# Nanobody changes against Arabidopsis LPXK

A tyrosine in a glycine-rich loop marks this site on LPXK, the probable mitochondrial tetraacyldisaccharide 4'-kinase of Arabidopsis thaliana. Nothing here is measured: structures and binding effects alike are computed.

Target sequence: IASSLYGVALQIRRSLYRYSLLQKHRLPVPVISVGNLSWGGNGKTPMVEYISQFLVDSGLTPLILTRGYAGGDEVKMLERHLRGGPVKIGVGANRAATAALFLDKYGCVDSSSLRSFFDLHERAQVWTISEKIGCIILDDGMQHWSLSRDLEIVMLNGLNPWGNGHLMPHGPLREPLLALERADVAVVHHVDLITKQSLRDIENMIQGFKKSIPIFYSKMVPKYLFDVKNARSHVALEALRCASVLCVSAIGSADAFVKSIEMTGAHYVDRLDFSDHHLFEAEDVETMSRRAKGLEHKSNCKPIIVVTEKDYDRDPEILKCLDSYTVLVLCSELQITPILETDVDSFNYTLMKALAAKFYVSS

Starting nanobody: QVQLVESGGGVVQPGRSLRLSCAASGFTFLEYAMAWYRQAPGKQRELVAFISEVGFRTNYADSVKGRFTISRDNSKNTMYLQMNSLKPEDTAVYYCARVKMWENSGKWRVFDYWGQGTQVTVSS

This is the structural model for those sequences.
Amino acid sequence: IASSLYGVALQIRRSLYRYSLLQKHRLPVPVISVGNLSWGGNGKTPMVEYISQFLVDSGLTPLILTRGYAGGDEVKMLERHLRGGPVKIGVGANRAATAALFLDKYGCVDSSSLRSFFDLHERAQVWTISEKIGCIILDDGMQHWSLSRDLEIVMLNGLNPWGNGHLMPHGPLREPLLALERADVAVVHHVDLITKQSLRDIENMIQGFKKSIPIFYSKMVPKYLFDVKNARSHVALEALRCASVLCVSAIGSADAFVKSIEMTGAHYVDRLDFSDHHLFEAEDVETMSRRAKGLEHKSNCKPIIVVTEKDYDRDPEILKCLDSYTVLVLCSELQITPILETDVDSFNYTLMKALAAKFYVSS
Amino acid sequence: QVQLVESGGGVVQPGRSLRLSCAASGFTFLEYAMAWYRQAPGKQRELVAFISEVGFRTNYADSVKGRFTISRDNSKNTMYLQMNSLKPEDTAVYYCARVKMWENSGKWRVFDYWGQGTQVTVSS
């Protein structure tokens, strides 16, 4: 009954927007939405970061808009990753109001400058980075209909794209699958962890709702580690080669994390899995120490404890209590992985073409 | 109707502790960051502490860092300020505030609703 009521509420909201009884806000800069249809593990926040960095490298200053409460530890992680760069991150329940205030405070790149930027992007011409906001990225934006977007990117968890097929609360879907018709681009995340048949099944399902939608693929790639006692440290992945490692995590994809550590060439790998979003306590630190001591006896060497970025950002200080052991944080990045045999424009090119189209289509 | 009601203020001796509470109603509490600010007689209002929607982010004024702790219980729609090692200069009216929007680095925040305030007096 609760899922049926939720479905009715979604239809009412859709009708209100369809018949112009609720207004969409239009913004003077391009708007990219990164969202999902279901909760959990779909790569949304890493994709927001990827797009932000691409725009910065291209000479535009992005503004990321987020609500904070749905991914609080992810907002901390975004800030840590983007610190020192020009990216703005605005947090508020009303994204249109937040956008308006940020555009007022920082300025926005005018239409003629944006048009020139997109016209010259493929040339060797260097674009000067502006502190004015040139693009807005809606983090978790698919269900926020009050803002017009120029590009809707839908992230799908390749491991579990549909859940049980039911809306919340009976299942993990936030909207019916028909909502894929609103997507301009679909990205299947964790493609390195699924079979080719599963991928084809997902592709067929997506294309059943929108035949010509571009589909891209992504995975998380380990890049480096840092010591919890020095967050500015940079430790190469090779430091784990031939080491004994205790993997500790409280995330939804612990198997992917452990597999990443195994691929570094570690000699022994043990794991200690907590429930997703678990906040570590002193008792947990004692458990970690006991498990590490056990691994030390088995392997005849002092183990390295490795945690995820999400676990670190939840409470950086609690992990420092592991004084007897080196505790490292695995830092991974989202990588777009094109399928061979396909004449596929790069994801970056697809982004730029979609954003440029804003300036060739009258309002 | 949005309501923010502070409690827990009083008169205490220097070095003692107080715990302020802010009961919130009329809105979905977990969707909003919250803050405590204070105003001493004849002085401008001062942001004391900030806490994000779920509580993973906190910020403090330099004058209270290490002595004050902000927290929230989203199941009870209540925010708290634990004030330890109180000093006479902490004497002020303390206000609970709802944050409409905020900039992630903490450079600025916009507040839209305020409580009535609770008096904290630190004197021998």

Numbering runs sequentially along each chain, without an antibody scheme. Residues belong to the nanobody unless marked as the target's. Each mutant is built on and compared with the running best, initially the starting nanobody, which has no reliable pose on LPXK.

## W102E and N104V

Q: CDR3 trades tryptophan for glutamate and asparagine for valine. Neither original has assignable contacts. What happens?

A: The pair is predicted to impair binding and is dropped. Placement stays uncertain, so contacts offer no explanation.

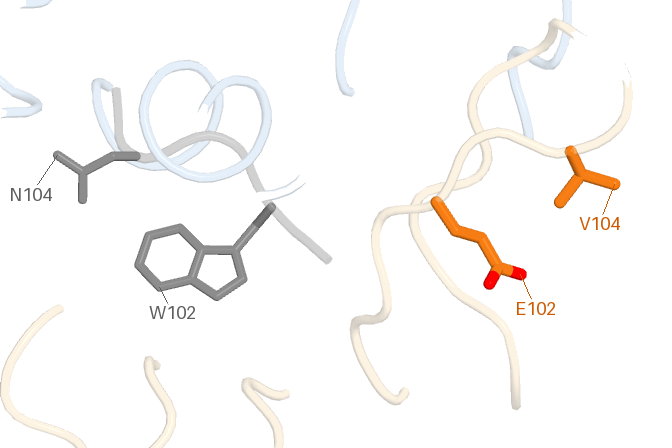
W102E and N104V, with the old binder overlaid on the new pose: old side chains are gray, new ones orange, and target residues, otherwise blue, too distant to draw. Throughout, dashed lines are the polar contacts of just the one model drawn; the discussion ignores those that don't recur across predictions.

## W102R and W108M

Q: Two CDR3 tryptophans, without known partners, become arginine and methionine. How does binding respond?

A: These changes are also predicted to impair binding, with no dependable pose to show why. The start remains the running best.

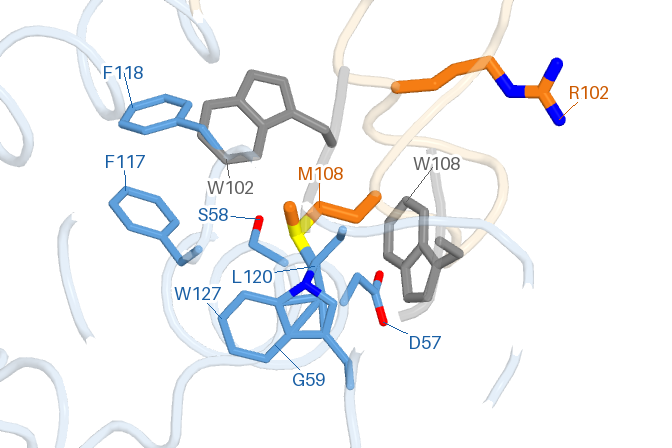
W102R and W108M, old binder overlaid on the new pose, near target F117, F118 and W127.

## F56D and W108Y

Q: F56 in CDR2 becomes aspartate and W108 becomes tyrosine, again with no prior contacts to consult. What follows?

A: Predicted binding improves greatly, and both changes are carried forward. In a now credible pose, D56 meets target K76, while Y108 lies against target L101, F102 and K105 on a helix. An acid plausibly suits the lysine, and a ring the nonpolar patch, but neither change is tested alone.

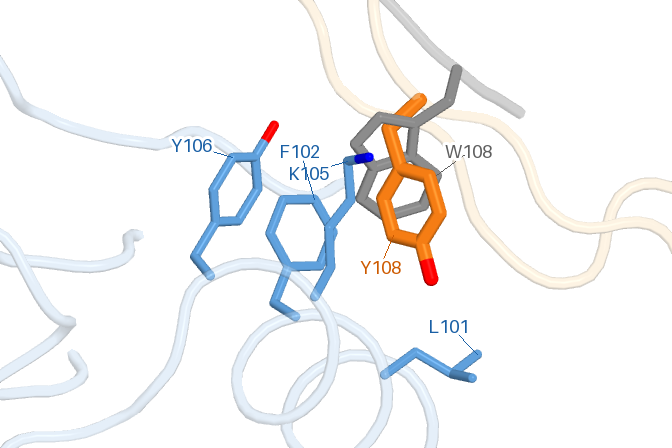
W108Y beside target L101, F102, K105 and Y106.

## V110A

Q: V110 in CDR3 rests against target L101. What does trimming it to alanine do?

A: It is predicted to impair binding severely, leaving the pose uncertain, so valine stays. That contact hardly explains so large an effect; valine may also brace CDR3.

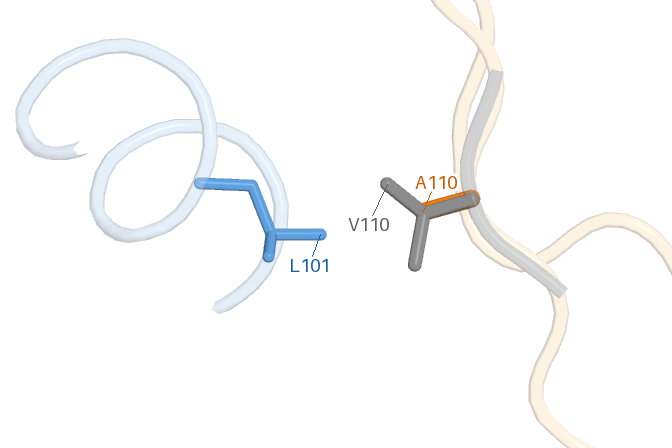
V110A beside target L101.

## E53Q

Q: E53 in CDR2 lies against the target's loop residues G68 and Y69. How does its neutral counterpart compare?

A: Glutamine is predicted to impair binding sharply, and the nanobody can no longer be placed reliably. Glutamate stays. Their similar shapes suggest that charge matters, although E53 shows no salt bridge.

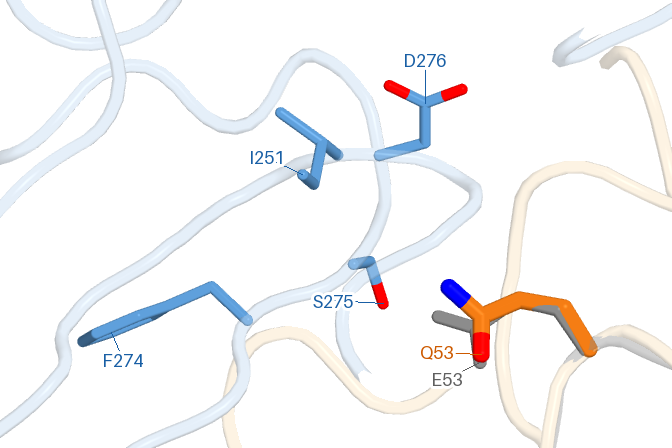
E53Q, old binder overlaid on the new pose, near target I251, F274, S275 and D276.

## N104T

Q: N104 touches target E79 and I89, hydrogen-bonding to the former and pairing backbones with the latter. What about threonine?

A: This change is predicted to improve binding greatly and joins the running best. T104 keeps the packing and backbone pairing but loses the hydrogen bond to target E79. Elsewhere, D56 gains a salt bridge to target K76, and Y108 a hydrogen bond to the target's L101 backbone. Beta-branched threonine favors extended conformations and may steady CDR3 along the target strand.

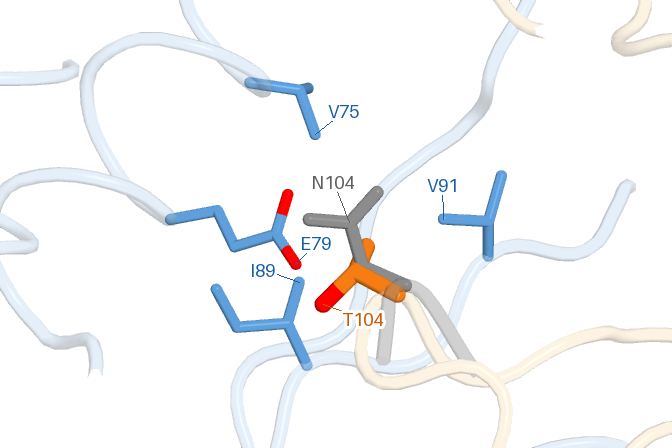
N104T among target V75, E79, I89 and V91.

## E53T, R57H and Y108M

Q: E53 contacts target G68 and Y69. R57 in CDR2 touches target K76 and salt-bridges target E79, while Y108 lies on the target helix. What if they become threonine, histidine and methionine?

A: Together they are predicted to impair binding and are discarded. T53 hydrogen-bonds to the target's G68 backbone, H57 touches target V75 and K76, and M108 keeps the helix packing without the hydrogen bond. Salt bridges from positions 56 and 57 disappear. These polar losses may contribute, but no single change can be blamed.

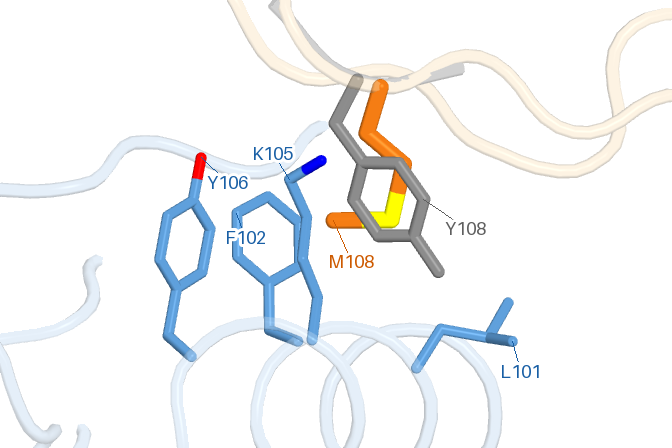
Y108M beside target L101, F102, K105 and Y106.

## E31M

Q: E31 in CDR1 salt-bridges target R67 and touches target Y69. How does methionine fare?

A: Predicted binding is essentially unchanged, and E31 stays. M31 leans on both target residues, and T104 gains a hydrogen bond to target E79, perhaps offsetting the lost charge pair.

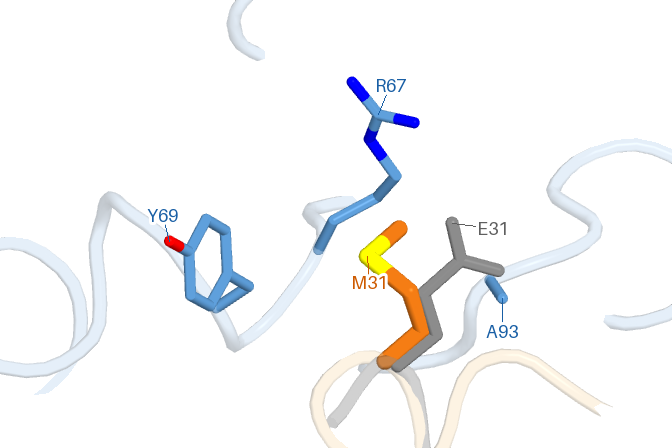
E31M near target R67, Y69 and A93.

## V54S and M101A

Q: V54 in CDR2 touches target Y69, and M101 in CDR3 spans target T98, L101 and F102. What if both shrink?

A: Binding is predicted to hold about level, so the running best stands. S54 only grazes the target loop, A101 reaches just target T98, and T104 leaves target E79. The contacts do not explain this tolerance.

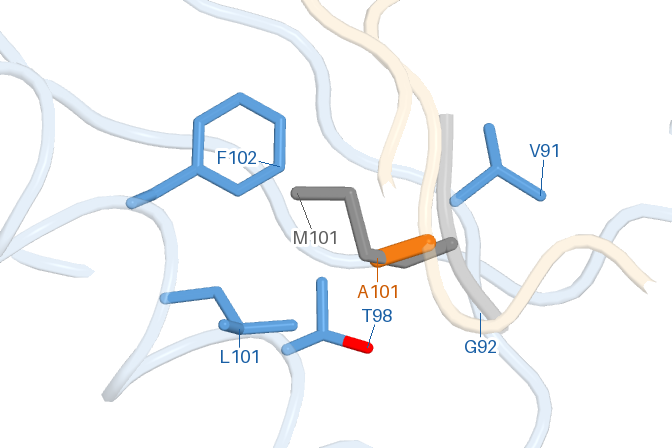
M101A near target V91, T98, L101 and F102.

## V54G, R57W and M101I

Q: V54 meets target Y69, R57 target K76 and E79, and M101 target T98, L101 and F102. What do glycine, tryptophan and isoleucine bring?

A: The combination is predicted to improve binding and becomes the running best. G54 scarcely reaches the loop, W57 covers target V75, K76 and E79, and I101 keeps methionine's partners. Positions 56 and 57 lose their salt bridges, and V110 leaves target L101. Broad indole packing or a less flexible side chain at 101 may outweigh those losses, though the contributions cannot be separated.

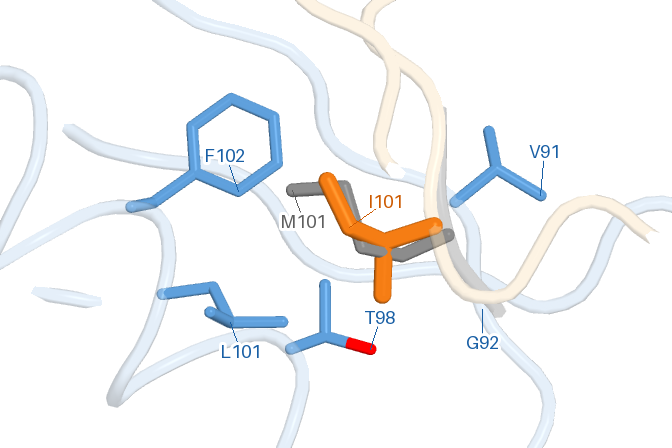
M101I near target V91, T98, L101 and F102.

## L30M

Q: L30 in CDR1 sits against target Y69. What does methionine do there?

A: It leaves predicted binding much the same, and leucine is retained. M30 touches the same ring, suggesting that either nonpolar chain serves, although E31 loses its salt bridge to target R67.

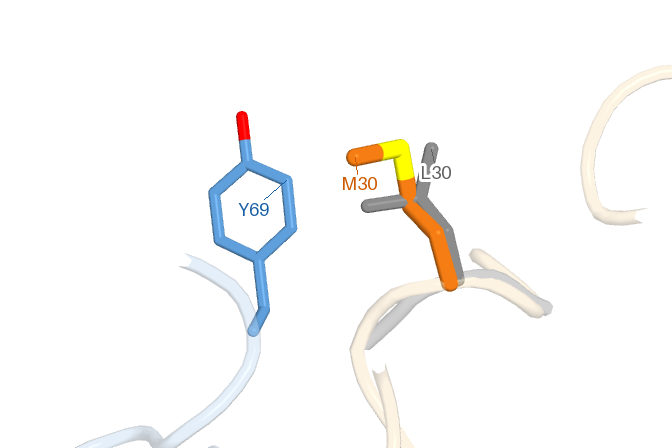
L30M beside target Y69.

## E31Y and W102L

Q: E31 pairs with target R67, while W102 contacts target V91 and bonds to it backbone to backbone. How do tyrosine and leucine compare?

A: This mutant is predicted to impair binding heavily and is set aside. Y31 finds no lasting partner, while L102 retains tryptophan's contacts. New hydrogen bonds form from CDR2, but L30, Y32 and W57 lose packing with target Y69, A93 and V75, respectively. The interface may shift, through either change or both.

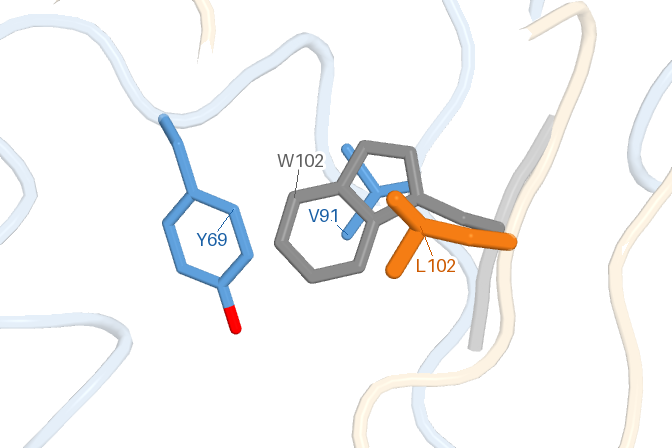
W102L near target Y69 and V91.

## L30Y, W57Y and Y108D

Q: L30 touches target Y69, W57 covers target V75, K76 and E79, and Y108 engages target L101, F102 and K105. What comes of two tyrosines and an aspartate?

A: They are predicted to impair binding strongly, and none is kept. Y30 touches target Y69 and A70, but Y57 has no stable contact. D108 salt-bridges target K105 while abandoning target L101 and F102. The new charge pairing probably cannot replace the lost aromatic packing, though the changes are not separated.

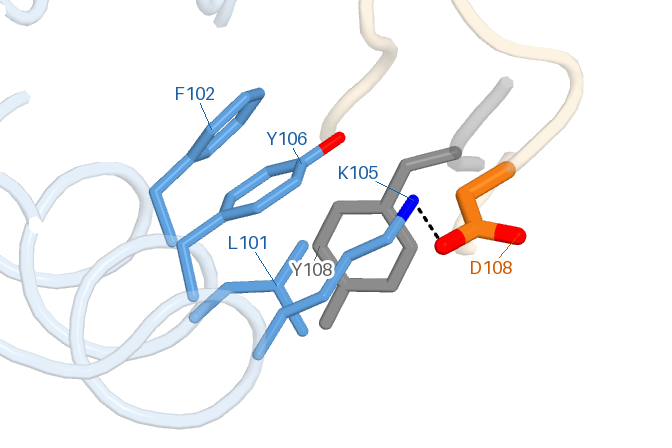
Y108D beside target L101, F102, K105 and Y106.

## W102Y

Q: W102 sits against target V91, their backbones hydrogen-bonded. What happens with a different aromatic residue?

A: Tyrosine is predicted to impair binding drastically, with no trustworthy pose, so W102 stays. Every mutant replacing it fares worse, suggesting that the indole's size or shape matters, though only this one isolates the position.

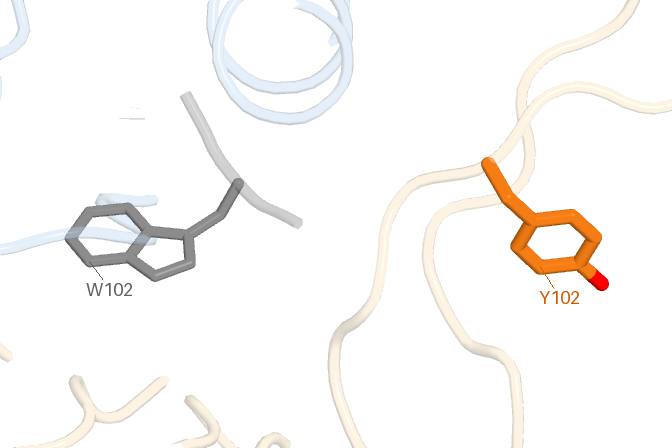
W102Y, old binder overlaid on the new pose, with no target residue near enough to draw.

## The resulting nanobody

The overall best carries V54G, F56D, R57W, M101I, N104T and W108Y. Its interface is confidently modelled, and it is predicted to bind far better than the start.

Final sequence: QVQLVESGGGVVQPGRSLRLSCAASGFTFLEYAMAWYRQAPGKQRELVAFISEGGDWTNYADSVKGRFTISRDNSKNTMYLQMNSLKPEDTAVYYCARVKIWETSGKYRVFDYWGQGTQVTVSS

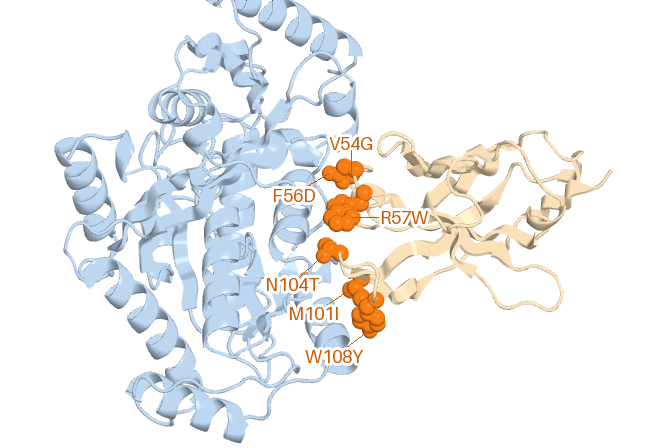
The final complex, with the target pale blue, the binder pale orange and side chains that differ from the start as orange spheres.

The predictions favor a CDR3 that pairs backbones with target I89 and V91, using threonine at 104 and tryptophan at 102. They favor Y108 and nonpolar I101 against the helix around target L101 and F102, with valine kept at 110. In CDR2, they favor glutamate at 53 beside target G68 and Y69, and D56 with broad, aromatic W57 around target K76. Support for the choices at 56, 57, 101 and 108 comes only from combined changes.

Methionine at 30 or 31 is tolerated, as are small residues at 54 and 101. The predictions argue against replacing W102, neutralizing E53, trimming V110, or giving up aromatic packing for an extra salt bridge.